# An antibody Fv against a Patescibacteria ferredoxin

Let's begin with a phenylalanine. It sits on a strand of our target, a ferredoxin from the Patescibacteria group, and offers an aromatic ring to the antibody's heavy chain. The rest of the site takes in cysteine-bearing loops and short stretches of helix. Nothing here is measured: the structures are models, and every effect on binding is a prediction made by scoring their interfaces.

Here is the target: MAKSKVITGETVELKIEIDQETCIGCGTCSVIAPDSFELDKNFKSCLKSPIKDNKKTILEAAQSCAVDAIKVIDNRSGKQLWPES

And here is the starting Fv: VH: DVQLQESGPSLVKPSQTLSLTCSVTGDSDLTGFVSWIRKFPGNRLEYMGYVTYDGETFYNPSLKSRISITRDTSKNQYYLDLNSVTTEDTATYYCANRQLEYWGQGTLVTVSA VL: DIVLTQSPATLSVTPGNSVSLSCRASQSIRINLHWYQQKSHESPRLLIKFAGIPQSGIPSRFSGSGSGTDFTLSINSVETEDFGMYFCQQGATRHLTFGGGTKLEIK

Numbering is sequential along each chain, with no antibody scheme applied. In each round, we make one replacement in the best design so far and compare the two.

## The heavy chain around target Phe43

We start with heavy Tyr53Lys, in CDR-H2. The tyrosine rests against target Lys41 and makes a backbone hydrogen bond with target Asn42. Predicted binding is about the same, so tyrosine stays. The lysine finds no lasting contact, and neighbouring heavy Asp54 loses part of its hold on Asn42. These contacts seem to be dispensable.

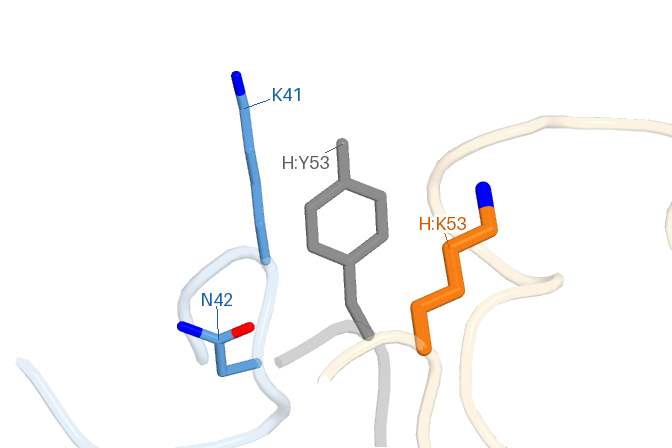
Heavy Tyr53Lys beside target Lys41 and Asn42, with the old side chain gray, the new one orange and target residues blue. Each close-up shows one of several predicted models, with close polar atoms joined by dashes; the text counts only contacts that most of the models share.

Round two is heavy Arg98Ser, in CDR-H3. The arginine hydrogen-bonds to the backbone of target Ile24 and lies against target Gly25 and Phe43. Predicted binding hardly moves, and we keep arginine. Serine retains only the Phe43 contact, which suggests that the long side chain's reach adds little.

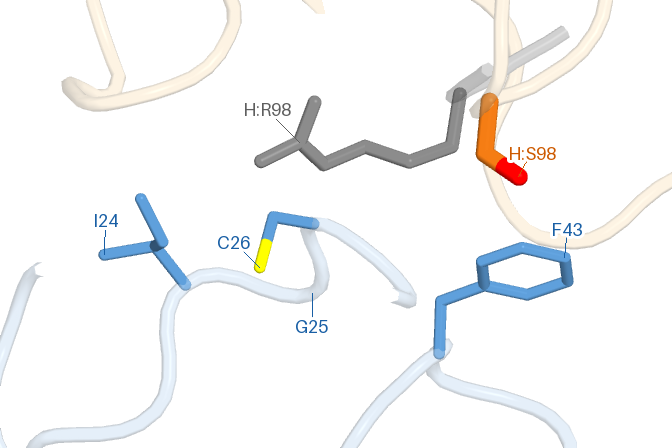
Heavy Arg98Ser with target Ile24, Gly25, Cys26 and Phe43.

Now heavy Tyr53Phe, which takes the hydroxyl off the ring that meets target Lys41 and Asn42. Again, predicted binding holds level and tyrosine stays. Phenylalanine still leans on Lys41, though the hydrogen bond to Asn42 goes. The position looks tolerant.

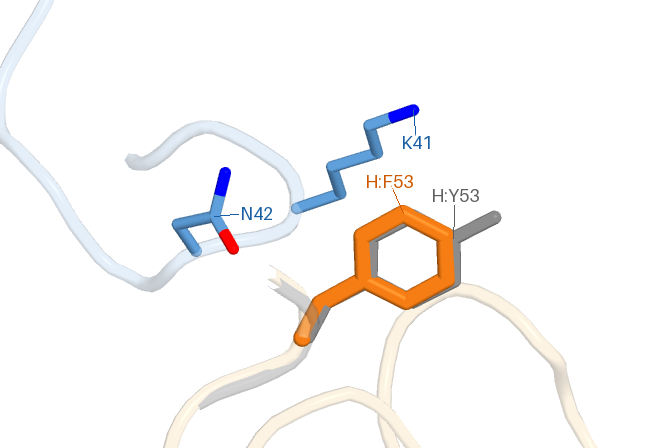
Heavy Tyr53Phe with target Lys41 and Asn42.

Next comes heavy Phe33Asp, in CDR-H1, where the phenylalanine sits against target Phe43. Predicted binding is far weaker, and the replacement is dropped. The model cannot place the antibody with confidence, so we have no new contacts to read. A plausible explanation is that a carboxylate beside that ring gives up water and gets little in return.

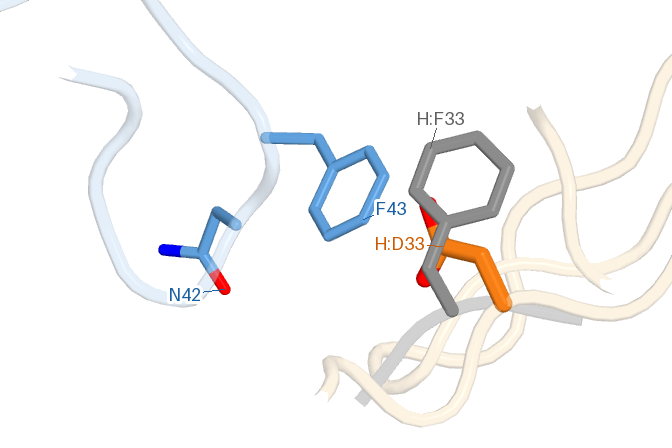
Heavy Phe33Asp with target Asn42 and Phe43.

## The cysteine-bearing loops and their helices

Over on the light chain, we try Ala92Ser in CDR-L3. The alanine only grazes target Ile24, Ala66 and Val67. There is no real change in predicted binding, and alanine remains. Serine brushes Ile24 and Ala66 just as faintly, so one small residue appears to serve as well as the other.

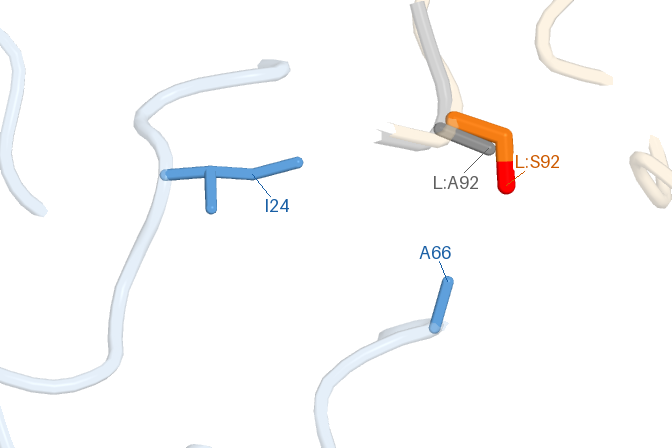
Light Ala92Ser with target Ile24 and Ala66.

Round six is light Arg30Lys, in CDR-L1. The arginine sits where a target helix gives way to a loop, touching Ser64 and hydrogen-bonding to the backbone of Gln63, Ser64 and Cys65. Predicted binding is stronger, and this becomes the best design so far. Lysine gives up the bond to Ser64 but keeps the rest, adds contact with target Ala66, and forms a salt bridge with target Asp68. Its compact charged tip probably fits where it can serve both the backbone carbonyls and the acid.

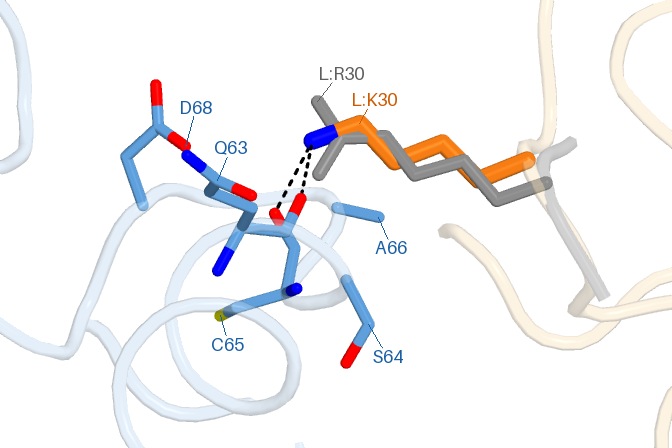
Light Arg30Lys with target Gln63, Ser64, Cys65, Ala66 and Asp68.

With light Lys30 in place, we turn to heavy Arg98Asp. Here the arginine bonds to the backbone of target Ile24 and Gly25 and touches Gly25 and Phe43. The result is much weaker predicted binding, so arginine stays. Aspartate keeps only the Phe43 contact, and heavy Gln99 loses its bond to Gly25. Serine also lacks arginine's bonds, without penalty, so the likelier culprit is a negative charge near backbone carbonyls and an aromatic ring.

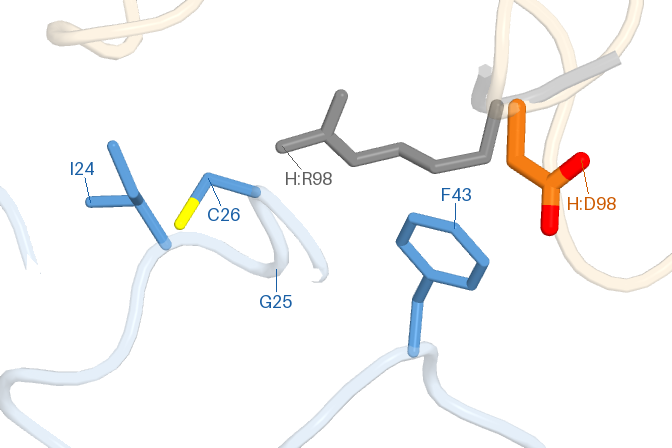
Heavy Arg98Asp with target Ile24, Gly25, Cys26 and Phe43.

What about light Lys30Met? The lysine holds the backbone of target Gln63 and Cys65 and pairs with target Asp68. Predicted binding comes out weaker, and we keep lysine. Methionine lies along Gln63 and Ser64 but makes none of those polar contacts. Light Asn32 gains a hydrogen bond to target Thr28, apparently too little to make up for the missing amine.

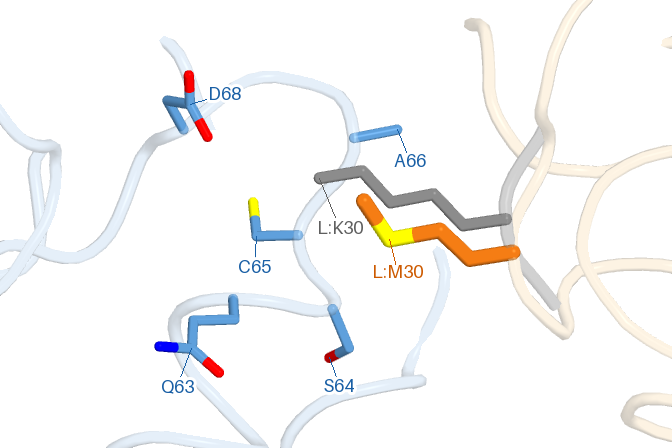
Light Lys30Met with target Gln63, Ser64, Cys65, Ala66 and Asp68.

Round nine is light Phe50Val, in CDR-L2. The ring spreads across target Cys26, Gly27, Thr28 and Val31, at the start of a helix. This gives stronger predicted binding, and we carry valine forward. It touches only Thr28 and Val31, but look at its neighbours: light Ile31 now reaches target Ser64, and light Asn32 hydrogen-bonds to Thr28 and the Ser64 backbone. Removing bulk may let CDR-L1 settle closer. The gain comes even though heavy Tyr53 loses its bond to target Asn42, and heavy Glu56 its salt bridge with target Lys44.

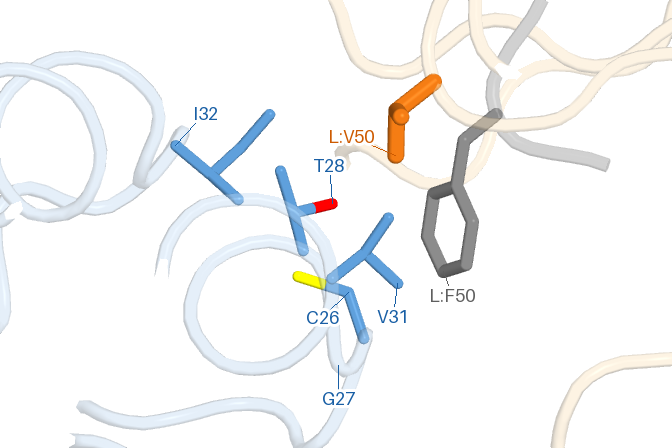
Light Phe50Val with target Cys26, Gly27, Thr28, Val31 and Ile32.

## Across the site, from target Phe43 to Asp68

Our design now carries light Lys30 and Val50. Heavy Phe33Tyr adds a hydroxyl to the ring facing target Phe43. Predicted binding is essentially unchanged, and the replacement is set aside. Tyrosine makes the same contact with no new bond, while heavy Gln99 lets go of the target Cys26 backbone. The hydroxyl seems to have nothing to do.

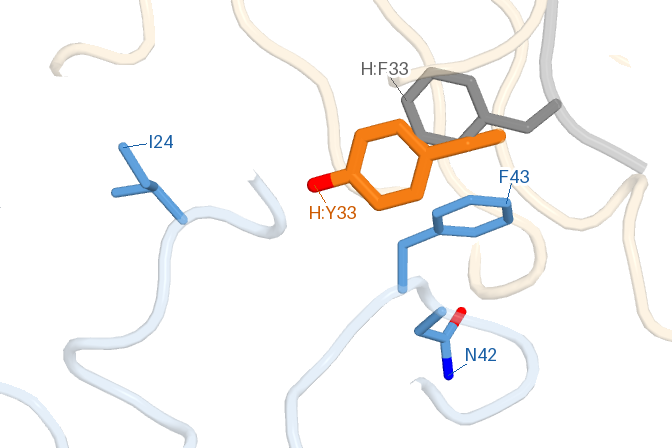
Heavy Phe33Tyr with target Ile24, Asn42 and Phe43.

Then we have light Thr93Ser, at a CDR-L3 residue that just skims target Ile24. It makes no appreciable difference to predicted binding, so threonine stays. Serine skims the same residue, and the lost methyl group presumably contributes little.

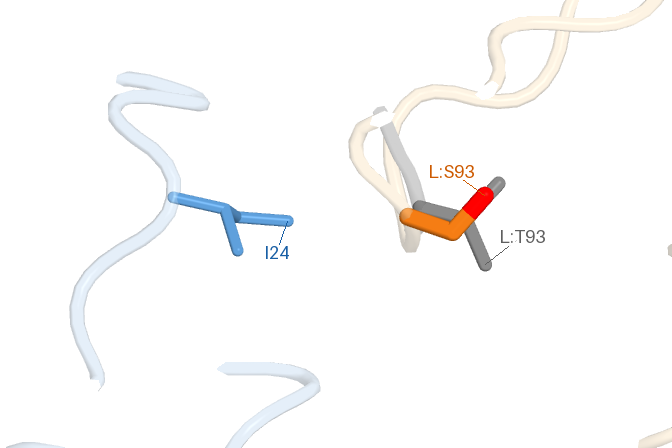
Light Thr93Ser with target Ile24.

Round twelve is light Lys30Leu, again at the residue linking the target's Gln63 and Cys65 backbone with Asp68. Predicted binding is far weaker, and lysine keeps its place. Leucine touches only target Ala66. Heavy Thr52, Tyr53 and Glu56 gain contacts with target Asn42 and Lys44, yet these do not rescue it. Like methionine, leucine offers no charge or hydrogen-bond donor, and its shorter, branched shape may fit less well still.

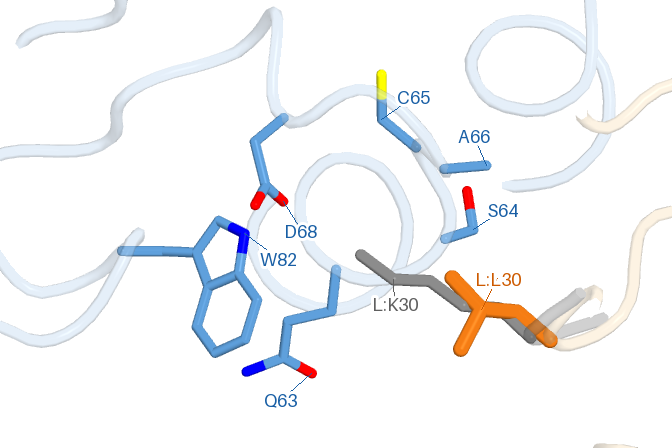
Light Lys30Leu with target Gln63, Ser64, Cys65, Ala66, Asp68 and Trp82.

Now consider heavy Arg98Ala. The arginine is bonded to the backbone of target Ile24 and Gly25 and touches Phe43. Predicted binding stays about where it is, and arginine is retained. Alanine keeps the Phe43 contact. Heavy Gln99 trades its bond to target Cys26 for contact with Phe43, and heavy Thr52 bonds to target Asn42. As with serine, a small neutral residue seems sufficient.

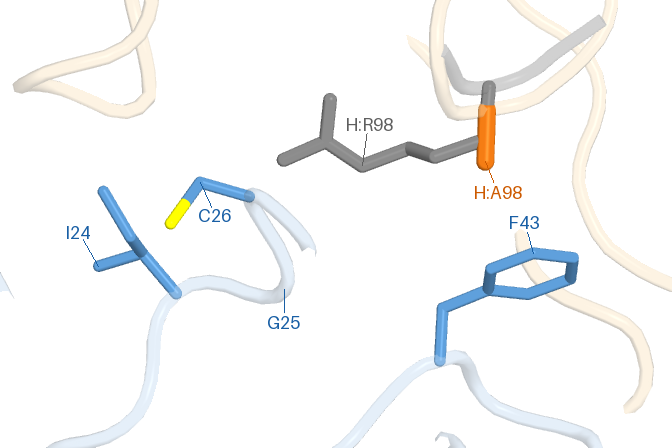
Heavy Arg98Ala with target Ile24, Gly25, Cys26 and Phe43.

Round fourteen brings heavy Phe33Val, at the ring that meets target Phe43. Predicted binding is stronger, and valine joins the best design so far. It touches both target Asn42 and Phe43. Heavy Thr52 and Tyr53 engage Asn42, and heavy Gln99 meets Phe43, although heavy Arg98 loses its bond to target Gly25. Recall that tyrosine changes little here and aspartate is very costly. I read this as a spot that suits nonpolar carbon, with a compact side chain letting the surrounding loops close in.

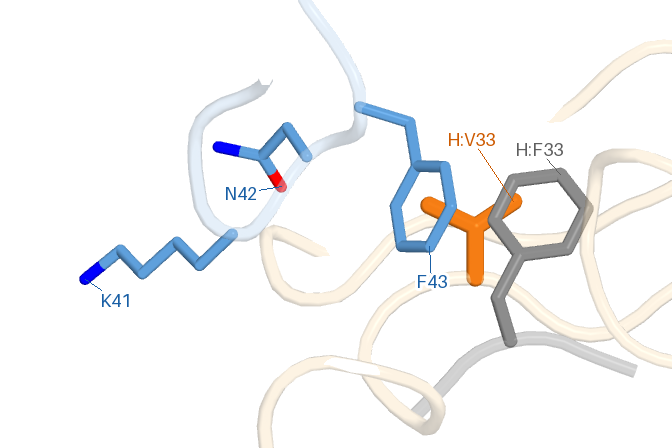
Heavy Phe33Val with target Lys41, Asn42 and Phe43.

## Around target Ile24

With heavy Val33 added, we try light Ala92Met, where alanine makes glancing contact with target Ile24, Ala66 and Val67. Weaker predicted binding follows, and alanine stays. Methionine presses against Ala66, while light Lys30 loses that same contact and light Ile31 loses target Thr28. Since serine is tolerated, size is the likely problem, with the longer side chain crowding CDR-L1.

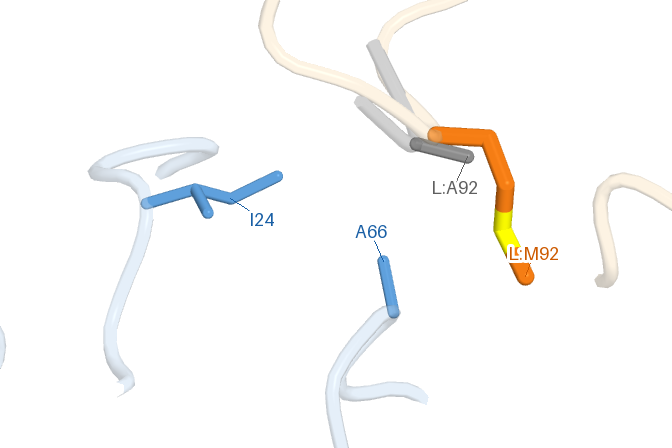
Light Ala92Met with target Ile24 and Ala66.

Next is heavy Tyr50Leu, in CDR-H2, whose tyrosine scarcely reaches target Ile24. Predicted binding is comparable, and we keep tyrosine. Leucine has no persistent target contact, and heavy Arg98 regains its bond to target Gly25. This position appears peripheral.

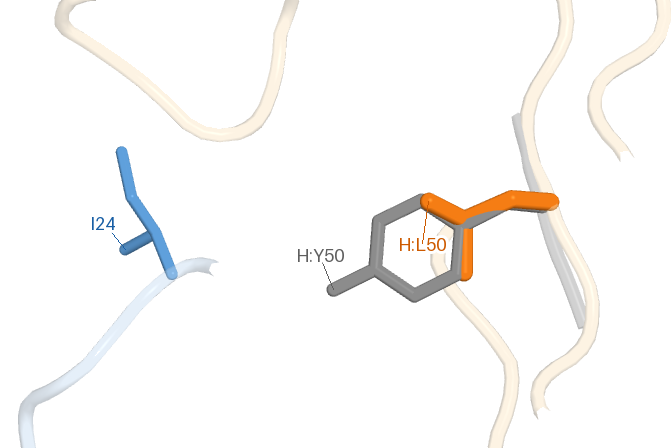
Heavy Tyr50Leu with target Ile24.

Round seventeen is heavy Arg98Trp. The arginine bonds to the target Ile24 backbone and lies against Gly25 and Phe43. Predicted binding is much weaker, so the replacement is dropped. Tryptophan still touches Gly25 and Phe43 and bonds to the Gly25 backbone, so the contacts alone don't explain this. Perhaps the rigid indole strains a space that suits small or flexible residues.

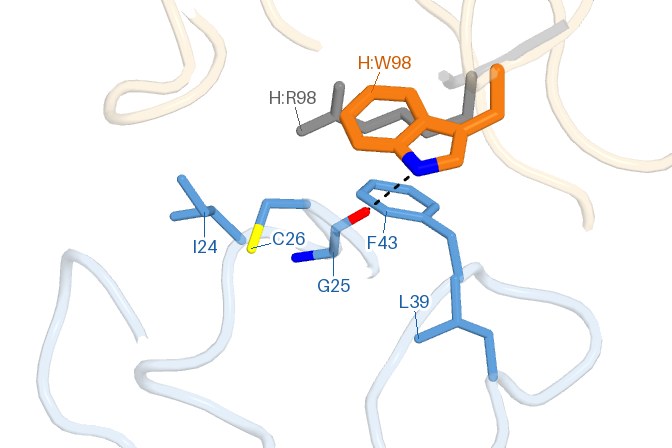
Heavy Arg98Trp with target Ile24, Gly25, Cys26, Leu39 and Phe43.

We revisit light Thr93Ser, now alongside heavy Val33, with the threonine still at the fringe of target Ile24. Once more, predicted binding is about level, and threonine stays. Serine makes the same faint contact, consistent with a minor role for this side chain.

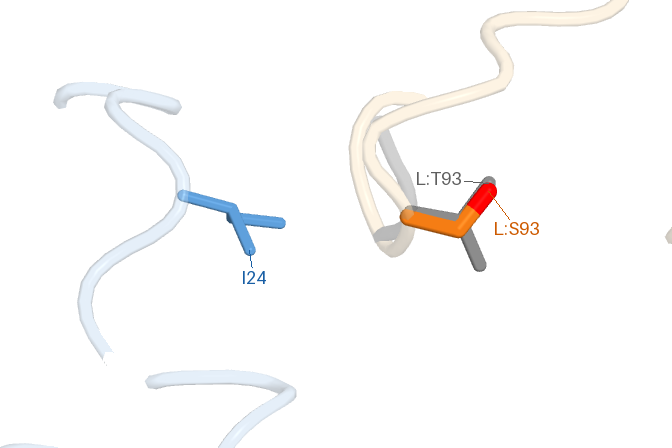
Light Thr93Ser, revisited, with target Ile24.

## The interface as a whole

The best design overall combines light Arg30Lys + light Phe50Val + heavy Phe33Val. Its predicted binding is far stronger than that of the starting Fv, and its interface is modelled with confidence.

Here is its sequence: VH: DVQLQESGPSLVKPSQTLSLTCSVTGDSDLTGVVSWIRKFPGNRLEYMGYVTYDGETFYNPSLKSRISITRDTSKNQYYLDLNSVTTEDTATYYCANRQLEYWGQGTLVTVSA VL: DIVLTQSPATLSVTPGNSVSLSCRASQSIKINLHWYQQKSHESPRLLIKVAGIPQSGIPSRFSGSGSGTDFTLSINSVETEDFGMYFCQQGATRHLTFGGGTKLEIK

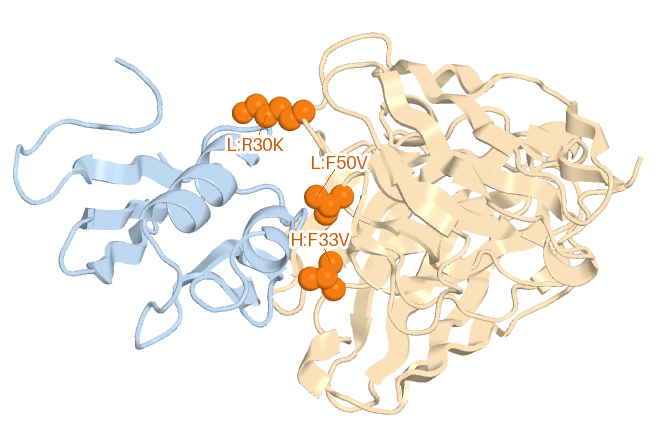
The whole final complex, with the target pale blue, the binder pale orange and side chains that differ from the start as orange spheres.

So what does this target want? At light 30, the predictions favor lysine, which reaches both the target backbone at Gln63 and Cys65 and the acid of Asp68. At light 50, they favor valine against target Thr28 and Val31, with light Ile31 and Asn32 engaging the helices alongside. At heavy 33, they favor valine again, against target Asn42 and Phe43. In both places, a compact nonpolar side chain is predicted to outperform an aromatic ring.

Heavy 98 accepts arginine, serine or alanine, and light 92 does best kept small. Heavy 50, heavy 53 and light 93 tolerate the replacements tried. The predictions argue against aspartate beside target Phe43 at heavy 33 or 98, tryptophan at heavy 98, methionine at light 92, and a nonpolar side chain at light 30.